Researcher: The binder covers a patch of β-strands and adjoining loops on acyl-coenzyme A thioesterase 13 from spider mites (Tetranychidae).

The target sequence is: MSTPVLSVIRTLMKKRIERDNFDKILEKVVITNAGQGKLTAEMIVGQEHSNRSQNIHGGLIATLIDVLSTLALASTDVESSPDLNNFTESASASVQLNVTYIRPVSVGQTLLIECNTLNRGRTMAYLSVDLFNKNDGKLIARGSHTKILFTKTHSE

The starting nanobody is: DVQLQESGGGSVQAGGSLTLSCTASGLIFNIKTYGWYRQAPGKERELIATIFRSGTTNYKDSVQGRFIITRDNTGDNTKSTVTLQMNRLKPEDTAVYYCNTLAGEDGSETWGQGTRVTVSS

The two are predicted to dock like this:
């Protein structure tokens, strides 16, 4: 079960990277697990990800939170789909993104990203992300992400 | 608050095995990461094994393949057990071993009191 879900989520990520020039900066992200509204990913911080101090750019951390938490949410859509060959991700938009920066991560170190769906209602989803330096195990940032969900059955 | 208590240390001949345990109690639902550190006499404390809430692990090269960290989240929301299975022990593994919470909700850390491991040749 988790392997088919992970495969679909990896395909969604690949499509984002191919279609969206901005999201290409995430091409070195490796999604290692996904399902039940959760997602784990890793990325070695390269020169292209860094600020002038040779640490991961704060704006990139926000992008990781935005994109990867959305894919964690999408795993619930994948799991509720009657046919993975006809899967359609729910349309949604970000209404709040909040980031608390705690520690830097240097070029050459590995970023570990853990995303969770805290609650998915009919019209809103609440997501969280913890980012760690995998090398020393320390928390480097926390994110919260609120999304509005668009459904075709918003009636009566 | 969180309280950490290590156990399972002792003396063993080179090539032997030991299992260390760390019992975490208190407000543990906020803990995202546990780690095992060790400190040999005259040396700085070093992180050797990490386990994240997701189950992802990371190991220092010197213990990779010999040590296994696991996390048991059974039943009791006020207690958790983290273990370190240490195999093929070497005299260089002689140290005091510490359990640590590496990332609380605010990025803070909590340490245990340590358990001594002695590996004789």
């Amino acid at each position: 079960m988790s392997t088919p879900v992970l495969s679909v989520i990896r395909t969604l990520m690949k499509k984002r990277i191919e279609r969206d020039n901005f999201d290409k900066i995430l091409e070195k992200v490796v999604i290692t697990n996904a399902g039940q509204g959760k997602l784990t990913a890793e990325m070695i911080v390269g020169q292209e990800h860094s600020n002038r101090s040779q640490n991961i750019h704060g704006g990139l951390i926000a992008t990781l939170i935005d994109v990867l938490s959305t894919l964690a949410l999408a795993s619930t859509d994948v799991e509720s789909s009657p046919d993975l060959n006809n899967f359609t991700e729910s349309a949604s938009a970000s209404v709040q993104l909040n980031v608390t920066y705690i520690r830097p991560v240097s070029v050459g170190q590995t970023l570990l990203i853990e995303c969770n769906t805290l609650n998915r209602g009919r019209t809103m989803a609440y997501l969280s992300v913890d980012l760690f330096n995998k090398n020393d195990g320390k928390l480097i940032a926390r994110g919260s992400h609120t999304k509005i969900l668009f459904t075709k059955t918003h009636s009566e | 608050d969180v309280q950490l208590q290590e156990s399972g240390g002792g003396s063993v001949q080179a090539g032997g095995s030991l299992t260390l345990s760390c019992t975490a109690s208190g407000l543990i639902f906020n803990i995202k990461t546990y780690g095992w550190y060790r400190q040999a006499p005259g040396k700085e404390r070093e992180l050797i094994a990490t386990i994240f809430r997701s189950g992802t692990t990371n190991y220092k090269d010197s213990v990779q393949g010999r040590f296994i960290i696991t996390r048991d989240n059974t039943g009791d929301n006020t207690k958790s057990t983290v273990t370190l299975q240490m195999n093929r022990l070497k005299p260089e593994d002689t140290a005091v071993y510490y359990c640590n919470t590496l990332a609380g909700e605010d990025g803070s850390e909590t340490w245990g009191q340590g358990t001594r491991v002695t590996v004789s040749s």

Numbering runs sequentially along each chain, with no antibody scheme. What does this surface offer?

Modeller: The target's strands present hydrophobic Leu112, Phe132 and Leu139 among charged residues such as Glu114, Asp130, Lys138 and Arg142, and a loop carries Lys134. All structures and binding effects here are computed, so they are plausible estimates rather than measurements.

Researcher: What does Asn58→Ile do in the binder's CDR2?

Modeller: It is predicted to impair binding. Asn58 rests against target Lys134 and hydrogen-bonds to its backbone. Isoleucine keeps the packing but has no polar group for that bond, which probably explains the loss. The starting design remains the parent sequence.

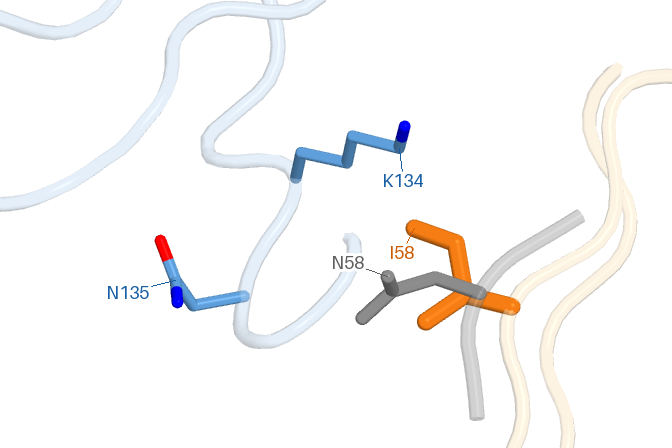
Asn58→Ile beside target Lys134 and Asn135, with the old side chain gray, the new one orange and target residues blue. Throughout, dashed lines are the polar contacts of just the one model drawn; the description keeps to bonds found in a majority of the models.

Researcher: What about Thr33→Leu in CDR1 together with Ser54→Val in CDR2?

Modeller: Predicted affinity is far lower. In the parent sequence, Thr33 lies against target Gly137 and Ser54 hydrogen-bonds to target Glu114. Leucine adds bulk and valine removes a hydroxyl, but the variant has no reliable placement on the target, and neither mutation can be blamed alone.

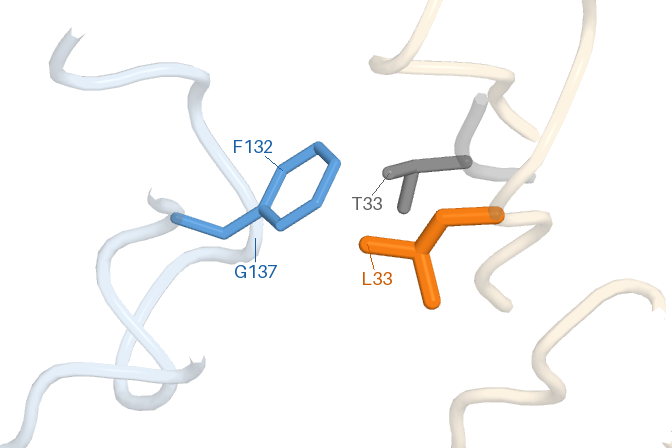
Thr33→Leu with target Phe132 and Gly137.

Researcher: And Glu109→Leu in CDR3?

Modeller: The calculation disfavors it. Glu109 forms a salt bridge with target Lys138, whereas leucine makes no lasting contact. Removing a negative charge near that lysine is a plausible cost.

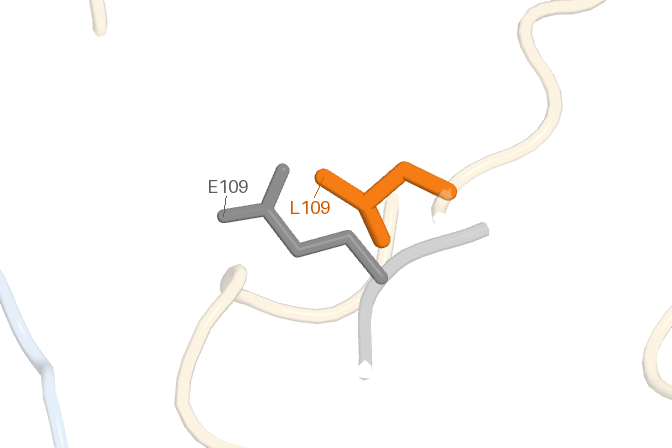
Glu109→Leu, with the old binder laid onto the new pose and no target residue near enough to draw.

Researcher: How does Asn58→Asp fare?

Modeller: It is predicted to impair binding severely. Aspartate still touches target Lys134, but the backbone hydrogen bond disappears, perhaps because a carboxylate cannot donate one as an amide can. Farther away, binder Glu105 loses its salt bridge with target Arg142.

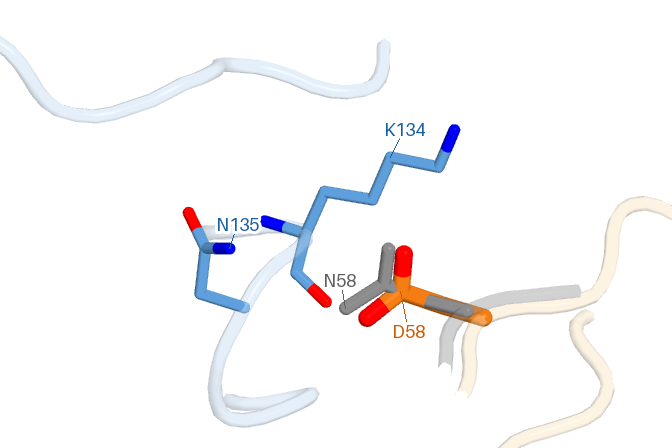
Asn58→Asp beside target Lys134 and Asn135.

Researcher: What happens with Leu102→Ile in CDR3?

Modeller: Predicted affinity is higher. Leucine packs against target Gly137, while isoleucine, which branches closer to the backbone, lies against Lys138. Binder Thr33 also shifts from Gly137 to target Phe132, and the Ser54 backbone gains a hydrogen bond to target Glu114. The new shape seems to seat the binder better, and this variant becomes the parent sequence.

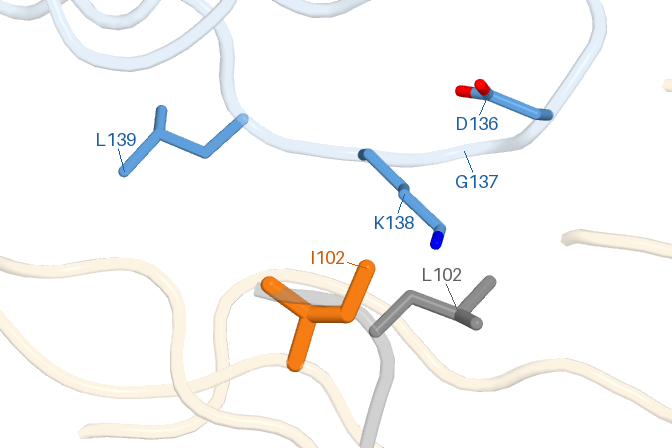
Leu102→Ile with target Asp136, Gly137, Lys138 and Leu139.

Researcher: With Ile102 in place, what does Asn58→Asp do?

Modeller: It is disfavored by the calculation. The hydrogen bond to the backbone of target Lys134 is again missing, and Ile102 comes away from target Lys138. A new backbone hydrogen bond from binder Gly107 to target Arg103 apparently does not compensate, so Asn58 stays.

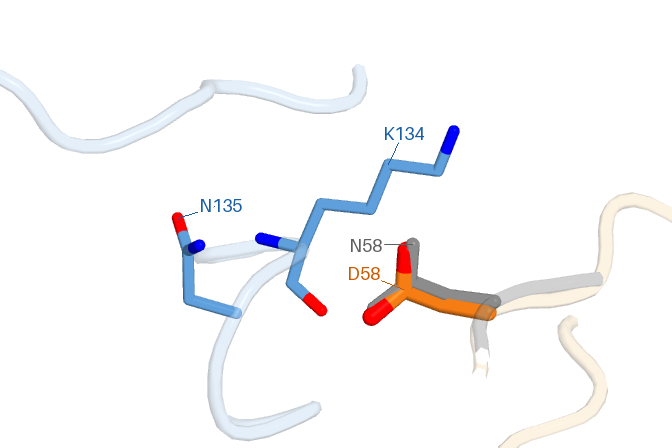
Asn58→Asp with target Lys134 and Asn135.

Researcher: What about Ser54→His?

Modeller: This mutation is predicted to improve binding. Serine reaches only target Glu114. Histidine gives up the side-chain hydrogen bond to it but keeps the backbone one, packs against target Lys38, Glu114 and Cys115, and hydrogen-bonds to Thr40 and Asn116. A larger polar ring probably suits this spot because it spans neighbouring strands. His54 joins Ile102 in the parent sequence.

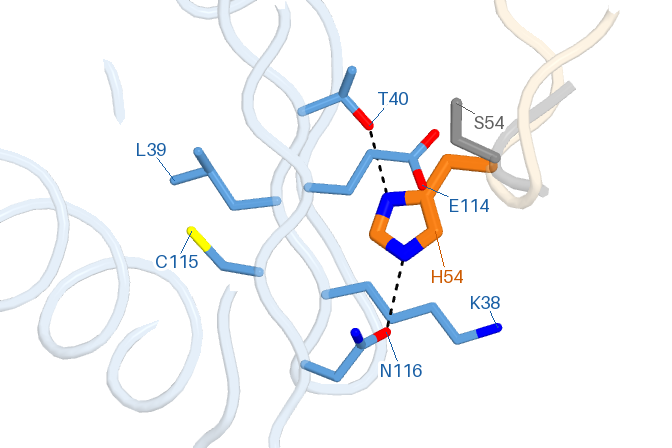
Ser54→His among target Lys38, Leu39, Thr40, Glu114, Cys115 and Asn116.

Researcher: How about Phe52→Leu in CDR2 with Gly104→Val in CDR3?

Modeller: The pair is strongly disfavored by the calculation, and no dependable binding pose emerges. In the parent sequence, Phe52 nestles among target Leu112, Phe132, Lys134 and Gly137, while Gly104 just grazes Leu139. Leucine may underfill the site, or valine may strain the loop; this variant cannot separate the two.

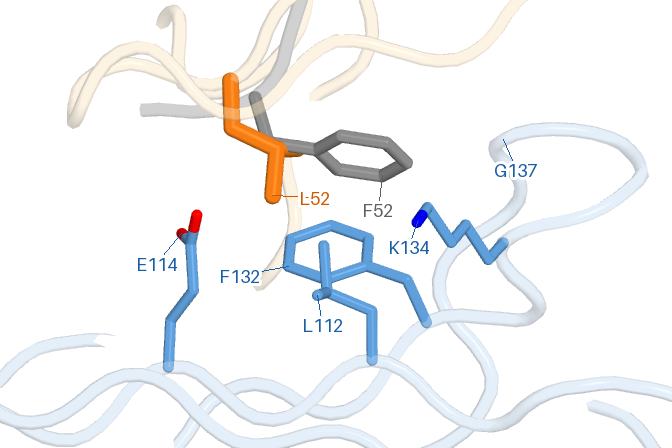
Phe52→Leu laid onto the earlier design's pose, with target Leu112, Glu114, Phe132, Lys134 and Gly137.

Researcher: And Phe52→Leu with Asp106→Trp in CDR3?

Modeller: Predicted affinity is much lower, again without a trustworthy pose. Asp106 only brushes target Ile102, Arg103 and Leu139. The shared leucine casts suspicion on losing the Phe52 ring, although a bulky tryptophan could be disruptive too.

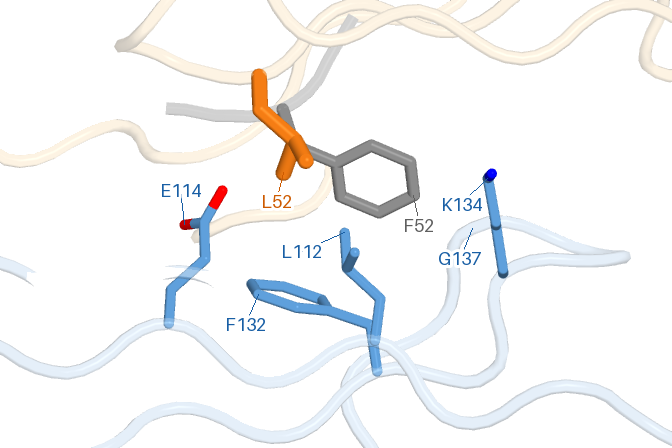
Phe52→Leu from this variant, overlaid on the earlier pose beside target Leu112, Glu114, Phe132, Lys134 and Gly137.

Researcher: What does Glu109→Asp do?

Modeller: Predicted affinity is essentially unchanged, so the parent sequence keeps Glu109. The shorter side chain loses the salt bridge with target Lys138, while binder Ala103 gains a backbone hydrogen bond with target Leu139. Leucine also lost the bridge, so the bridge alone cannot explain both results. The retained negative charge may matter, or the new contact may compensate.

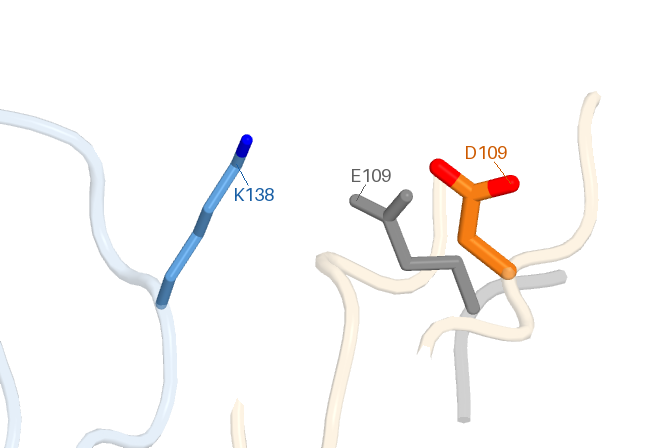
Glu109→Asp with target Lys138.

Researcher: What about Phe52→Tyr together with Asp106→Tyr?

Modeller: Together they are predicted to impair binding. Tyr52 keeps the contacts with target Leu112, Phe132 and Gly137 but loses Lys134. Tyr106 settles against target Arg142, while binder Glu105 loses its packing and backbone hydrogen bond there, and binder Lys32 comes close to that like-charged arginine. Either mutation could be responsible.

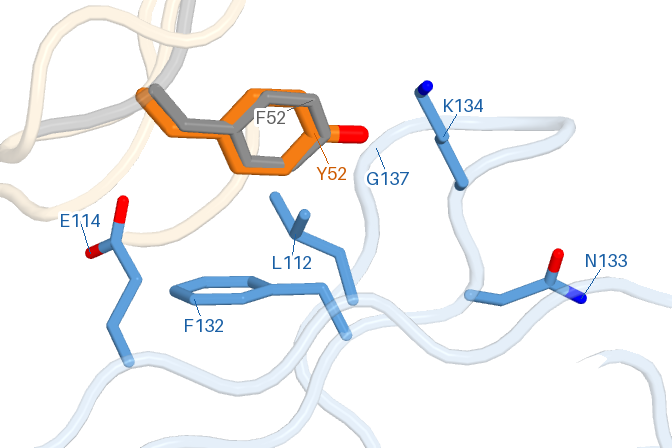
Phe52→Tyr with target Leu112, Glu114, Phe132, Asn133, Lys134 and Gly137.

Researcher: And Phe52→Trp alone?

Modeller: The calculation disfavors it heavily, and the binder's position becomes uncertain. Tryptophan is aromatic too, but presumably too large for the space beside target Leu112 and Phe132. Here the loss belongs to position 52 alone.

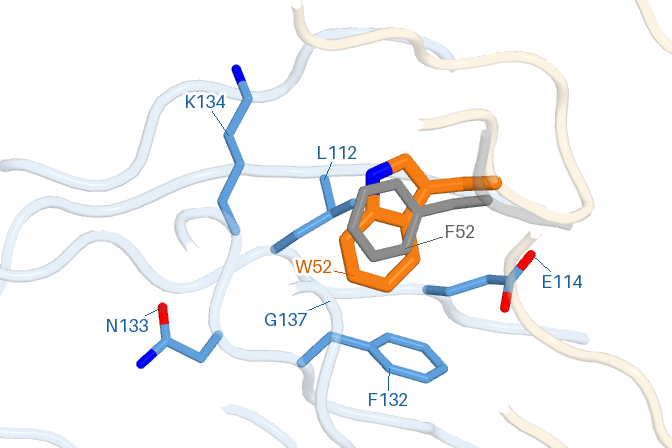
Phe52→Trp with target Leu112, Glu114, Phe132, Asn133, Lys134 and Gly137.

Researcher: How does His54→Val fare?

Modeller: Predicted affinity is lower. Valine touches only target Glu114, giving up histidine's hydrogen bonds to Thr40 and Asn116 and its packing against Lys38 and Cys115. Binder Arg53 gains a salt bridge with Glu114, but that seems not to make up for a short, nonpolar side chain here.

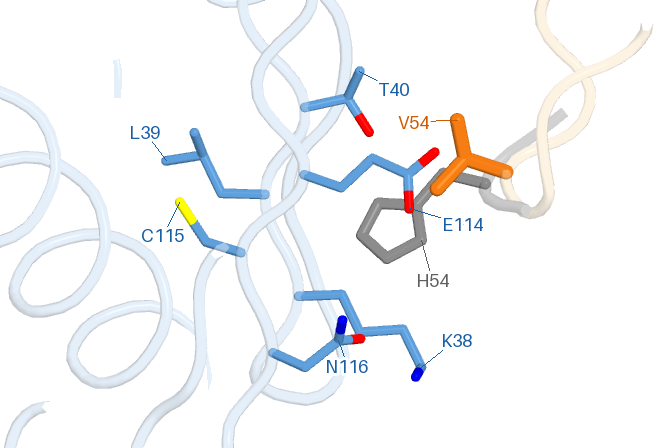
His54→Val with target Lys38, Leu39, Thr40, Glu114, Cys115 and Asn116.

Researcher: What about His54→Arg with Asn58→Tyr?

Modeller: The combination is predicted to impair binding. Arginine still hydrogen-bonds to target Thr40 and Asn116, and also to the backbones of Leu39 and Cys115, though the backbone bond to Glu114 goes. Tyrosine lies against target Lys134 and Asn135 without asparagine's hydrogen bond. That loss echoes the other mutations at 58, but arginine's share is unknown.

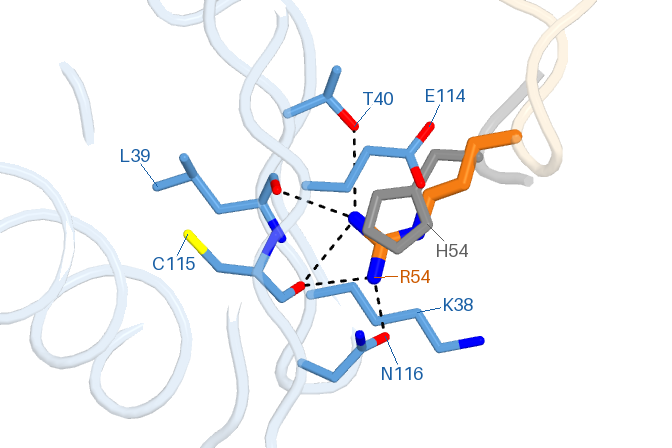
His54→Arg with target Lys38, Leu39, Thr40, Glu114, Cys115 and Asn116.

Researcher: And Phe29→Tyr with Asn30→Ser in CDR1?

Modeller: This variant is favored by the calculation and becomes the parent sequence. Neither position touches the target consistently, before or after, so contacts do not explain the gain. An effect on loop shape is conceivable, and neither mutation can be credited separately.

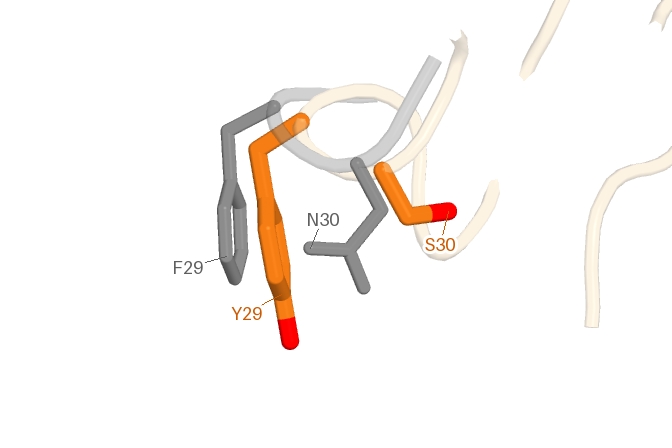
Phe29→Tyr and Asn30→Ser, with no target residue close enough to draw.

Researcher: Which design is best overall?

Modeller: The one carrying Phe29→Tyr, Asn30→Ser, Ser54→His and Leu102→Ile. Its predicted affinity is far higher than the starting design's, and its interface is modelled with confidence.

Its sequence is: DVQLQESGGGSVQAGGSLTLSCTASGLIYSIKTYGWYRQAPGKERELIATIFRHGTTNYKDSVQGRFIITRDNTGDNTKSTVTLQMNRLKPEDTAVYYCNTIAGEDGSETWGQGTRVTVSS

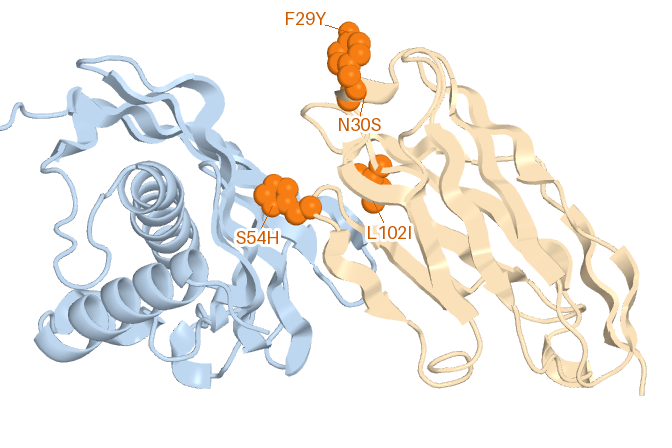
The whole final complex, with the target pale blue, the binder pale orange and side chains that differ from the start as orange spheres.

Researcher: What does this target want from a binder?

Modeller: The predictions favor a CDR2 with phenylalanine at 52 against target Leu112 and Phe132, histidine at 54 reaching target Thr40 and Asn116, and asparagine at 58 bonding to the backbone of target Lys134. In CDR3 they favor isoleucine at 102 against target Lys138 and an acidic residue at 109. The modelled interface also pairs binder Lys32 with target Asp130 and binder Glu105 with target Arg142, though neither pairing is tested by mutation. Tyr29 and Ser30 are favored as a pair.

The predictions argue against tryptophan at 52, valine at 54, leucine at 109 and replacements at 58 that lose the backbone hydrogen bond. Leucine or tyrosine at 52 also looks risky, though each appears only alongside another mutation.